The target is a PqqD family protein from Streptococcus.

Target sequence: MKIKSGYMLNKLGNQFVVVAIGDRSKEFQGMIKLNESASFLWKRLEEEMKQDQLVAALQAEYELSEEVARRDVEAFLAILSQQGILAE

Starting nanobody, numbered sequentially along the chain: QVQLVESGGGLVQAGGSLRLSCAASGRTFSIQLVGWFRQAPGKEREFVAAIDWNDGSTYYADSVKGRFTISRDNAKNTVYLQMNSLKPEDTAVYYCAASMIWLRPDDEKLYGYWGQGTQVTVSS

Every structure and outcome described here was computed rather than measured.

## Mutant 1: I101Y

The nanobody's Ile101, in CDR3, rested against the target's Ile32, Leu34, Phe76 and Ile79. Tyrosine was predicted to impair binding severely, and no reliable complex emerged. This hydrophobic pocket probably cannot accommodate a larger ring with a polar tip.

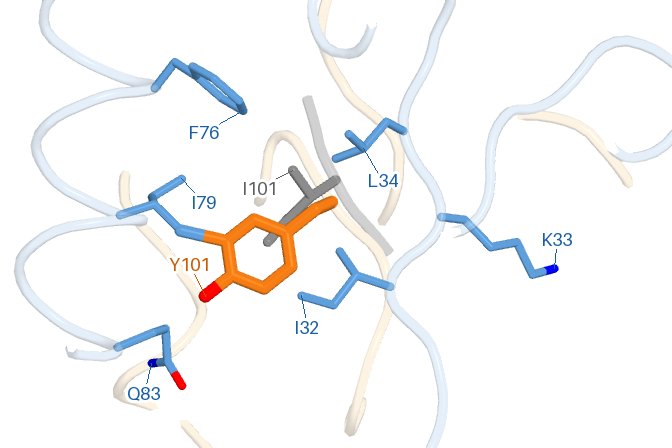
I101Y by the target's Ile32, Leu34, Phe76 and Ile79, with the old side chain gray, the new one orange and target residues blue. The close-ups each come from a single predicted structure, whose polar contacts are dashed; the text goes by what most predictions agree on, which may be fewer bonds.

## Mutant 2: L103F

Leu103 in CDR3 touched the target's Phe28 and Gln83. The mutant ranked about level with the starting design and was not kept. The ring met Phe28, Gly30, Met31 and Ile32 but lost Gln83, perhaps an even trade.

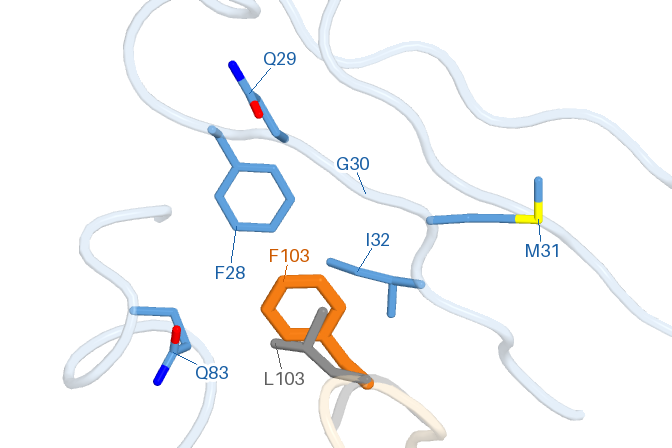
L103F near the target's Phe28, Met31, Ile32 and Gln83.

## Mutant 3: D52Q

Asp52 in CDR2 formed a salt bridge with the target's Lys33. The mutant ranked lower, and its placement was uncertain. Neutral glutamine cannot balance the lysine's charge, a likely cause.

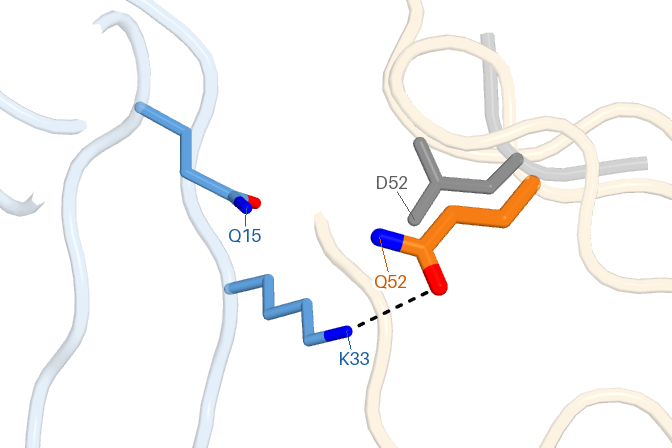
D52Q with the target's Gln15 and Lys33.

## Mutant 4: R27Y

Arg27 in CDR1 lay on the target's Leu64 and Val68 and formed a salt bridge with Asp72. Predicted binding was essentially unchanged, and arginine stayed. Tyrosine touched all three residues, so its packing may have offset the missing charge pair.

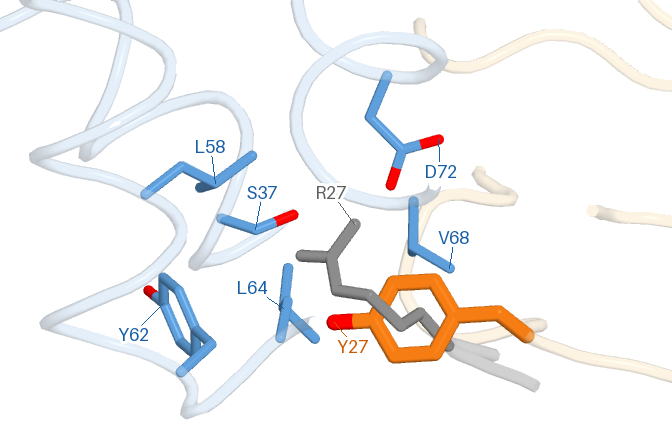
R27Y near the target's Leu64, Val68 and Asp72.

## Mutant 5: Q32Y + M100L + G112H

Gln32 in CDR1 touched the target's Lys33 and hydrogen-bonded to the Asn35 backbone. In CDR3, Met100 contacted the target's Ala38, Asp72 and Phe76, while Gly112 had no stable partner. The modelled interface improved, making this the best design so far.

Tyr32 lay along target residues Lys33 to Asn35, and Leu100 exchanged Ala38 for Ala75. His112 reached the target's Ala75, Ala78 and Ile79, and the nanobody's Tyr113 also met Ala75. Fuller coverage of that helix may have helped, but no single mutation can be credited.

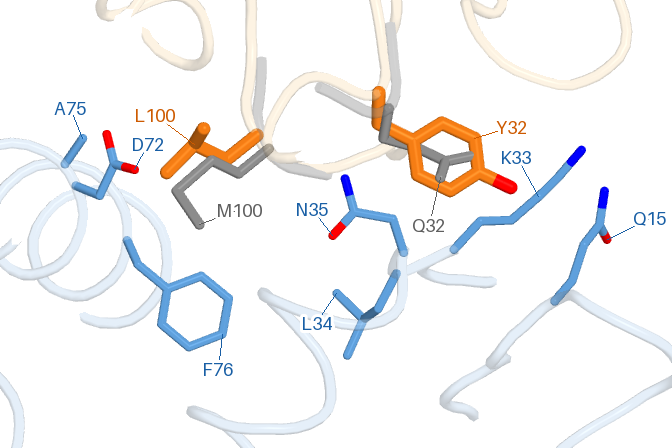
M100L and Q32Y with the target's Lys33, Asn35, Ala75 and Phe76.

## Mutant 6: N54S

Asn54 in CDR2 had no lasting contact with the target. Serine was predicted to weaken binding, and it found no partner either. The nanobody's Arg27 and Ser30 gained contacts with the target's Asp72, while Trp102 lost the target's Met31. These shifts do not clearly explain the result.

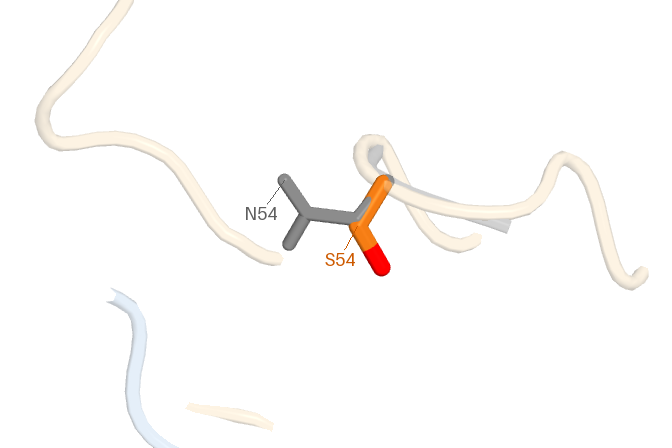
N54S, with no target residue close enough to draw.

## Mutant 7: Y32H + R104T + Y113E

Tyr32 covered target residues Lys33 to Asn35. In CDR3, Arg104 hydrogen-bonded to the target's Gln83, and Tyr113 bonded to Asp72 and touched Ala75. The mutant ranked far lower, with no dependable binding arrangement. Glutamate near the acidic Asp72 is one suspect, though the three effects cannot be separated.

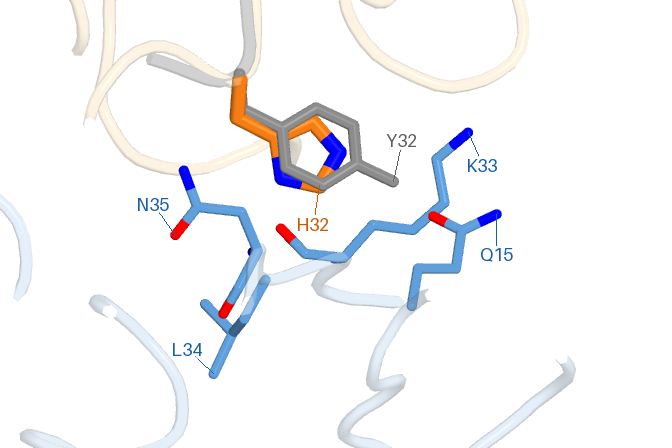
Y32H beside the target's Lys33, Leu34 and Asn35.

## Mutant 8: I31G + Y32M + L100A

The backbone of Ile31 in CDR1 bonded to the target's Asn35, Tyr32 lay on the neighbouring strand, and Leu100 touched the target's Asp72, Ala75 and Phe76. A large predicted loss followed, and the complex could not be modelled with confidence. Trimming these side chains may have both removed packing and loosened CDR1.

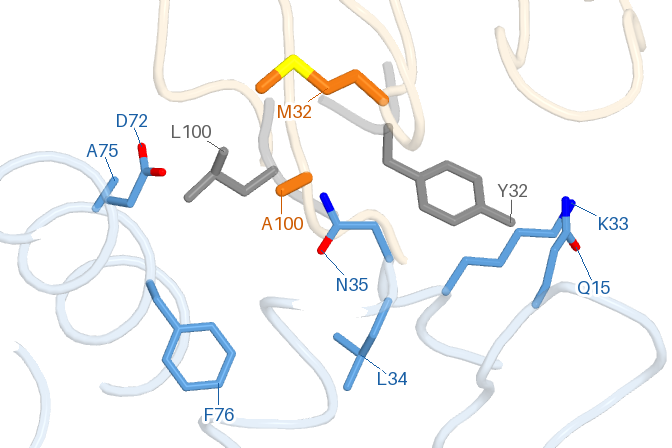
L100A and Y32M with the target's Lys33, Asn35, Asp72 and Phe76.

## Mutant 9: F29S

Phe29 in CDR1 leaned on the target's Ser37 and Tyr62, and its backbone bonded to Asn35. The mutant ranked higher and became the best design so far. Serine kept the backbone bond. The nanobody's Arg27 gained a hydrogen bond to the target's Ser37 and Gln1 a backbone bond with Asp72, although Trp102 lost Met31. Removing the ring probably let these neighbours settle closer.

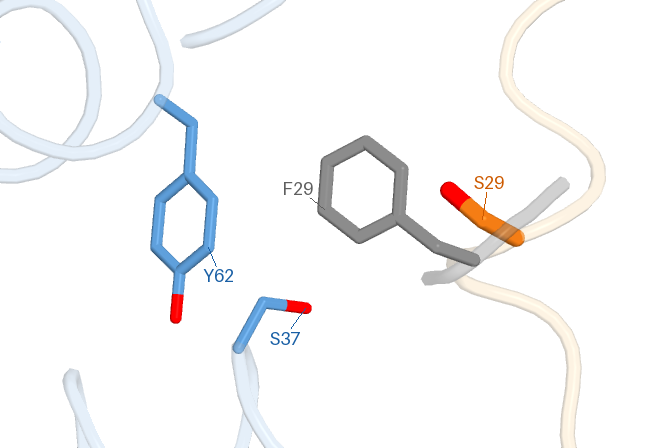
F29S near the target's Ser37 and Tyr62.

## Mutant 10: Y113F

Tyr113 hydrogen-bonded to the target's Asp72 and rested on Ala75. With phenylalanine, the modelled interface deteriorated. The ring touched Arg71 and Ala75, but both its bond to Asp72 and that of the nanobody's Gln1 were gone. The tyrosine hydroxyl therefore appears to matter.

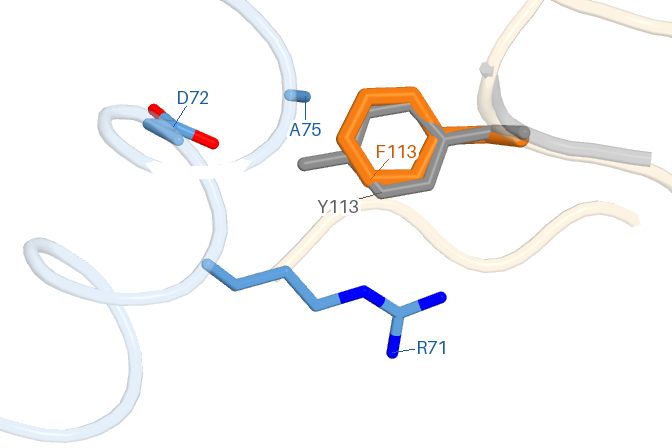
Y113F by the target's Arg71, Asp72 and Ala75.

## Mutant 11: Y113K

The same tyrosine, bonded to the target's Asp72, became lysine. This was predicted to weaken binding sharply. Rather than pairing with Asp72, lysine sat near the target's positive Arg71. The nanobody's Gln1, Arg27 and Leu100 each lost a contact, while Leu110 gained one. Repulsion probably compounded the loss of the ring and hydroxyl.

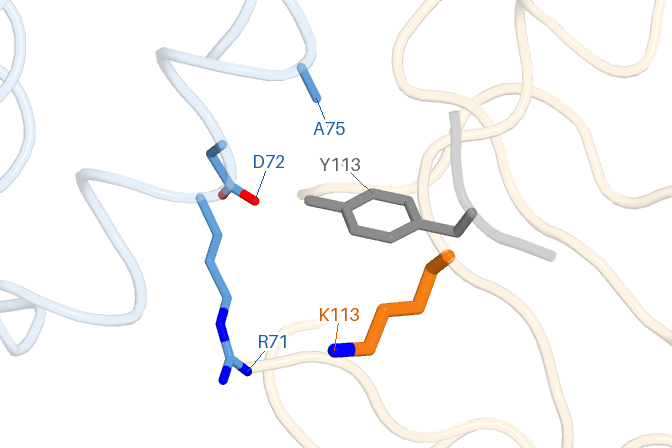
Y113K by the target's Arg71, Asp72 and Ala75.

## Mutant 12: S99D

Ser99 in CDR3 only grazed the target's Ile79. Aspartate ranked far lower and gave no trustworthy complex. A charge at the rim of the hydrophobic pocket would plausibly be costly to bury.

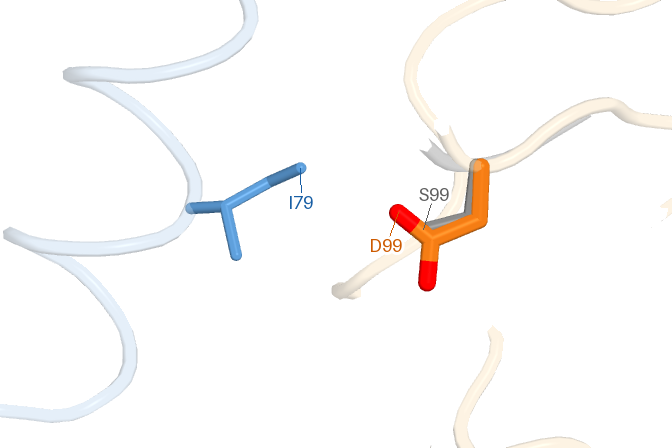
S99D laid onto the earlier design's pose, near the target's Ile79.

## Mutant 13: L103F

Leu103 still touched the target's Phe28 and Gln83 when phenylalanine was tried again. It brought a predicted gain and was carried forward. The ring covered Phe28, Gly30, Met31 and Ile32 as in mutant 2, but now also retained Gln83. The intervening mutations may have let it add packing without giving any up.

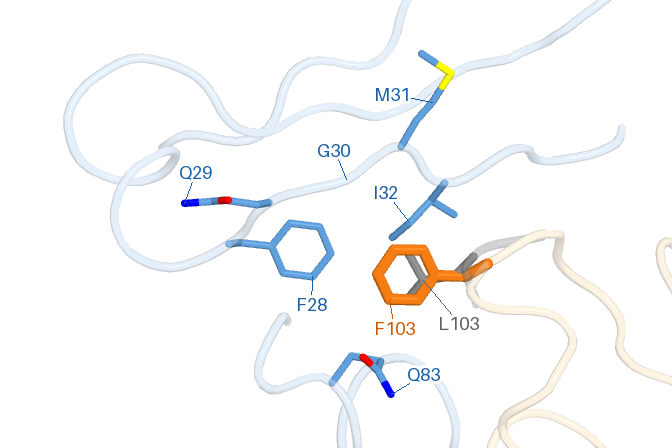
L103F among the target's Phe28, Met31, Ile32 and Gln83.

## Mutant 14: S29F

Ser29 by now only brushed the target's Asn35. Restoring phenylalanine was predicted to impair binding greatly. Its backbone bonded to Asn35, and the nanobody's Tyr32 bonded to the target's Gln15. However, the Gln1 and Arg27 bonds gained in mutant 9 vanished, supporting the idea that the ring hinders them.

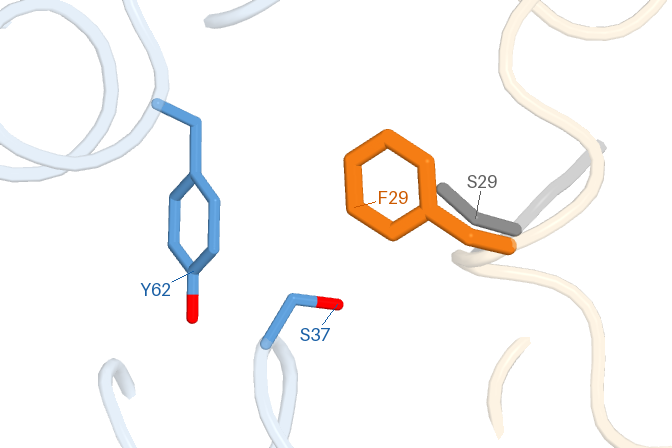
S29F near the target's Ser37 and Tyr62.

## Mutant 15: R27S + S29D + I31N

Arg27 engaged the target's Ser37, Leu64, Val68 and Asp72, while Ser29 and Ile31 lightly touched Asn35. The modelled interface deteriorated markedly. Ser27 held no steady contact, Asp29 bonded to the backbone of the target's Glu36 but sat near its negative charge, and Asn31 touched Gln15 and Asn35. The nanobody's Ile101 and Phe103 also lost some packing. Losing the long side chain at 27 and adding repulsion may both have contributed.

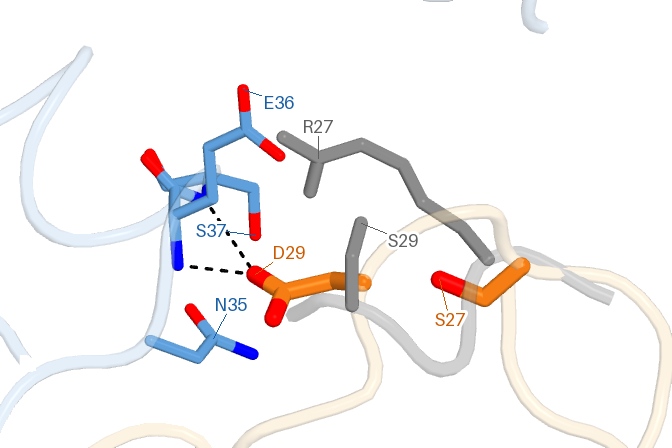
R27S and S29D by the target's Asn35, Glu36 and Ser37, with the old binder laid onto the new pose.

## Mutant 16: Y32N

Tyr32 lay against the target's Lys33, Leu34 and Asn35. Asparagine was predicted to strengthen binding, giving a new best design so far. It hydrogen-bonded to both the backbone and side chain of Asn35. A backbone bond to Asn35 shifted from the nanobody's Ser30 to Ile31, Arg27 reached the target's Tyr62, and Asp52 paired with Lys33. A short amide seems to suit this polar site better than a ring.

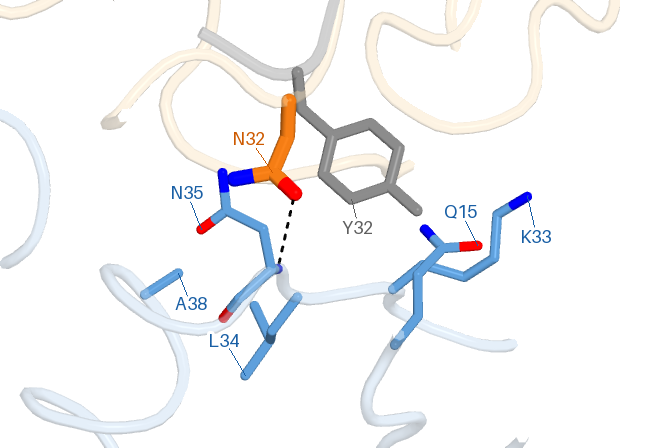
Y32N beside the target's Lys33, Leu34 and Asn35.

## Mutant 17: D55Q + I101W + F103S

Asp55 in CDR2 paired with the target's Lys33, Ile101 filled the hydrophobic pocket, and Phe103 covered the patch around the target's Phe28. The mutant ranked far lower, and its position on the target was unreliable. Crowding at 101 would echo mutant 1, but the lost charge and ring could matter as much.

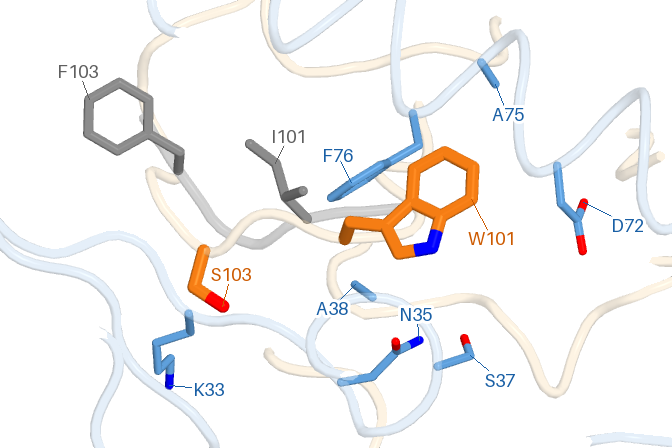
I101W and F103S with the target's Lys33, Asn35, Asp72 and Phe76.

## Mutant 18: L110G

Leu110 in CDR3 rested on the target's Gln83. Glycine gave a predicted loss and only skimmed Ile79 and Gln83. The nanobody's Leu100 gained the target's Ile79, while Arg27 lost Tyr62. Leucine probably supplies useful packing and steadies the loop.

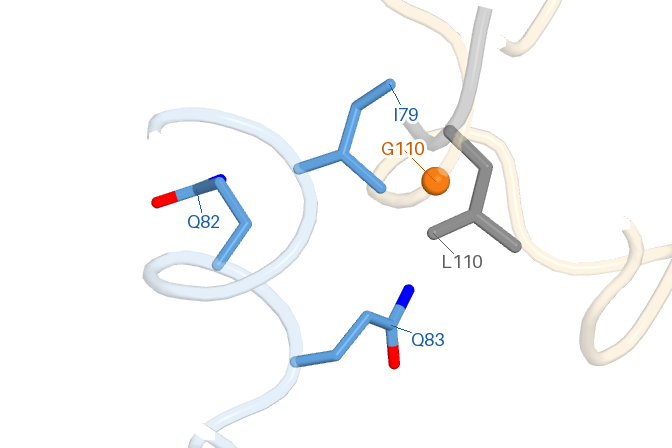
L110G near the target's Ile79, Gln82 and Gln83.

## What the predictions favor

The best design overall was mutant 16, carrying F29S + Q32N + M100L + L103F + G112H. It ranked far above the start, with a confidently modelled interface.

Final sequence: QVQLVESGGGLVQAGGSLRLSCAASGRTSSINLVGWFRQAPGKEREFVAAIDWNDGSTYYADSVKGRFTISRDNAKNTVYLQMNSLKPEDTAVYYCAASLIWFRPDDEKLYHYWGQGTQVTVSS

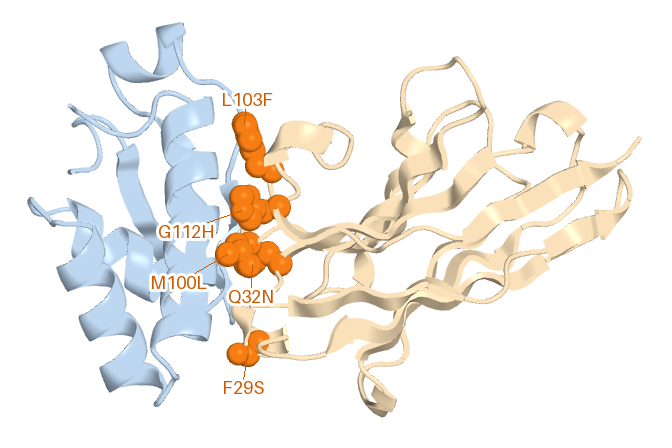
The final complex, with the target pale blue, the nanobody pale orange and side chains that differ from the start as orange spheres.

In CDR3, the predictions favored isoleucine at 101 for the target's pocket of Ile32, Leu34, Phe76 and Ile79. Beside it, Trp102 paired backbone to backbone with the target's Lys33. Phenylalanine at 103 suited the patch from Phe28 to Ile32, though only in the later design. Along the target's helix, the preferred residues were leucine at 110 against Gln83 and tyrosine at 113 bonded to Asp72. Leu100 and His112 also touched this helix, but their separate value was untested.

In CDR1, the models preferred a small serine at 29 and asparagine at 32, both bonded to the target's Asn35. A long side chain at 27, arginine or possibly tyrosine, covered Leu64 and Val68. In CDR2, aspartates at 52 and 55 met the target's Lys33, and Asn54 was worth keeping despite making no steady contact.

The predictions argued against large rings at nanobody positions 29 and 101, aspartate at 99, glycine at 110, and losing the charge at 52 or the hydroxyl at 113. They also disfavored positive charge beside the target's Arg71 and, less certainly, negative charge beside its Glu36 or Asp72.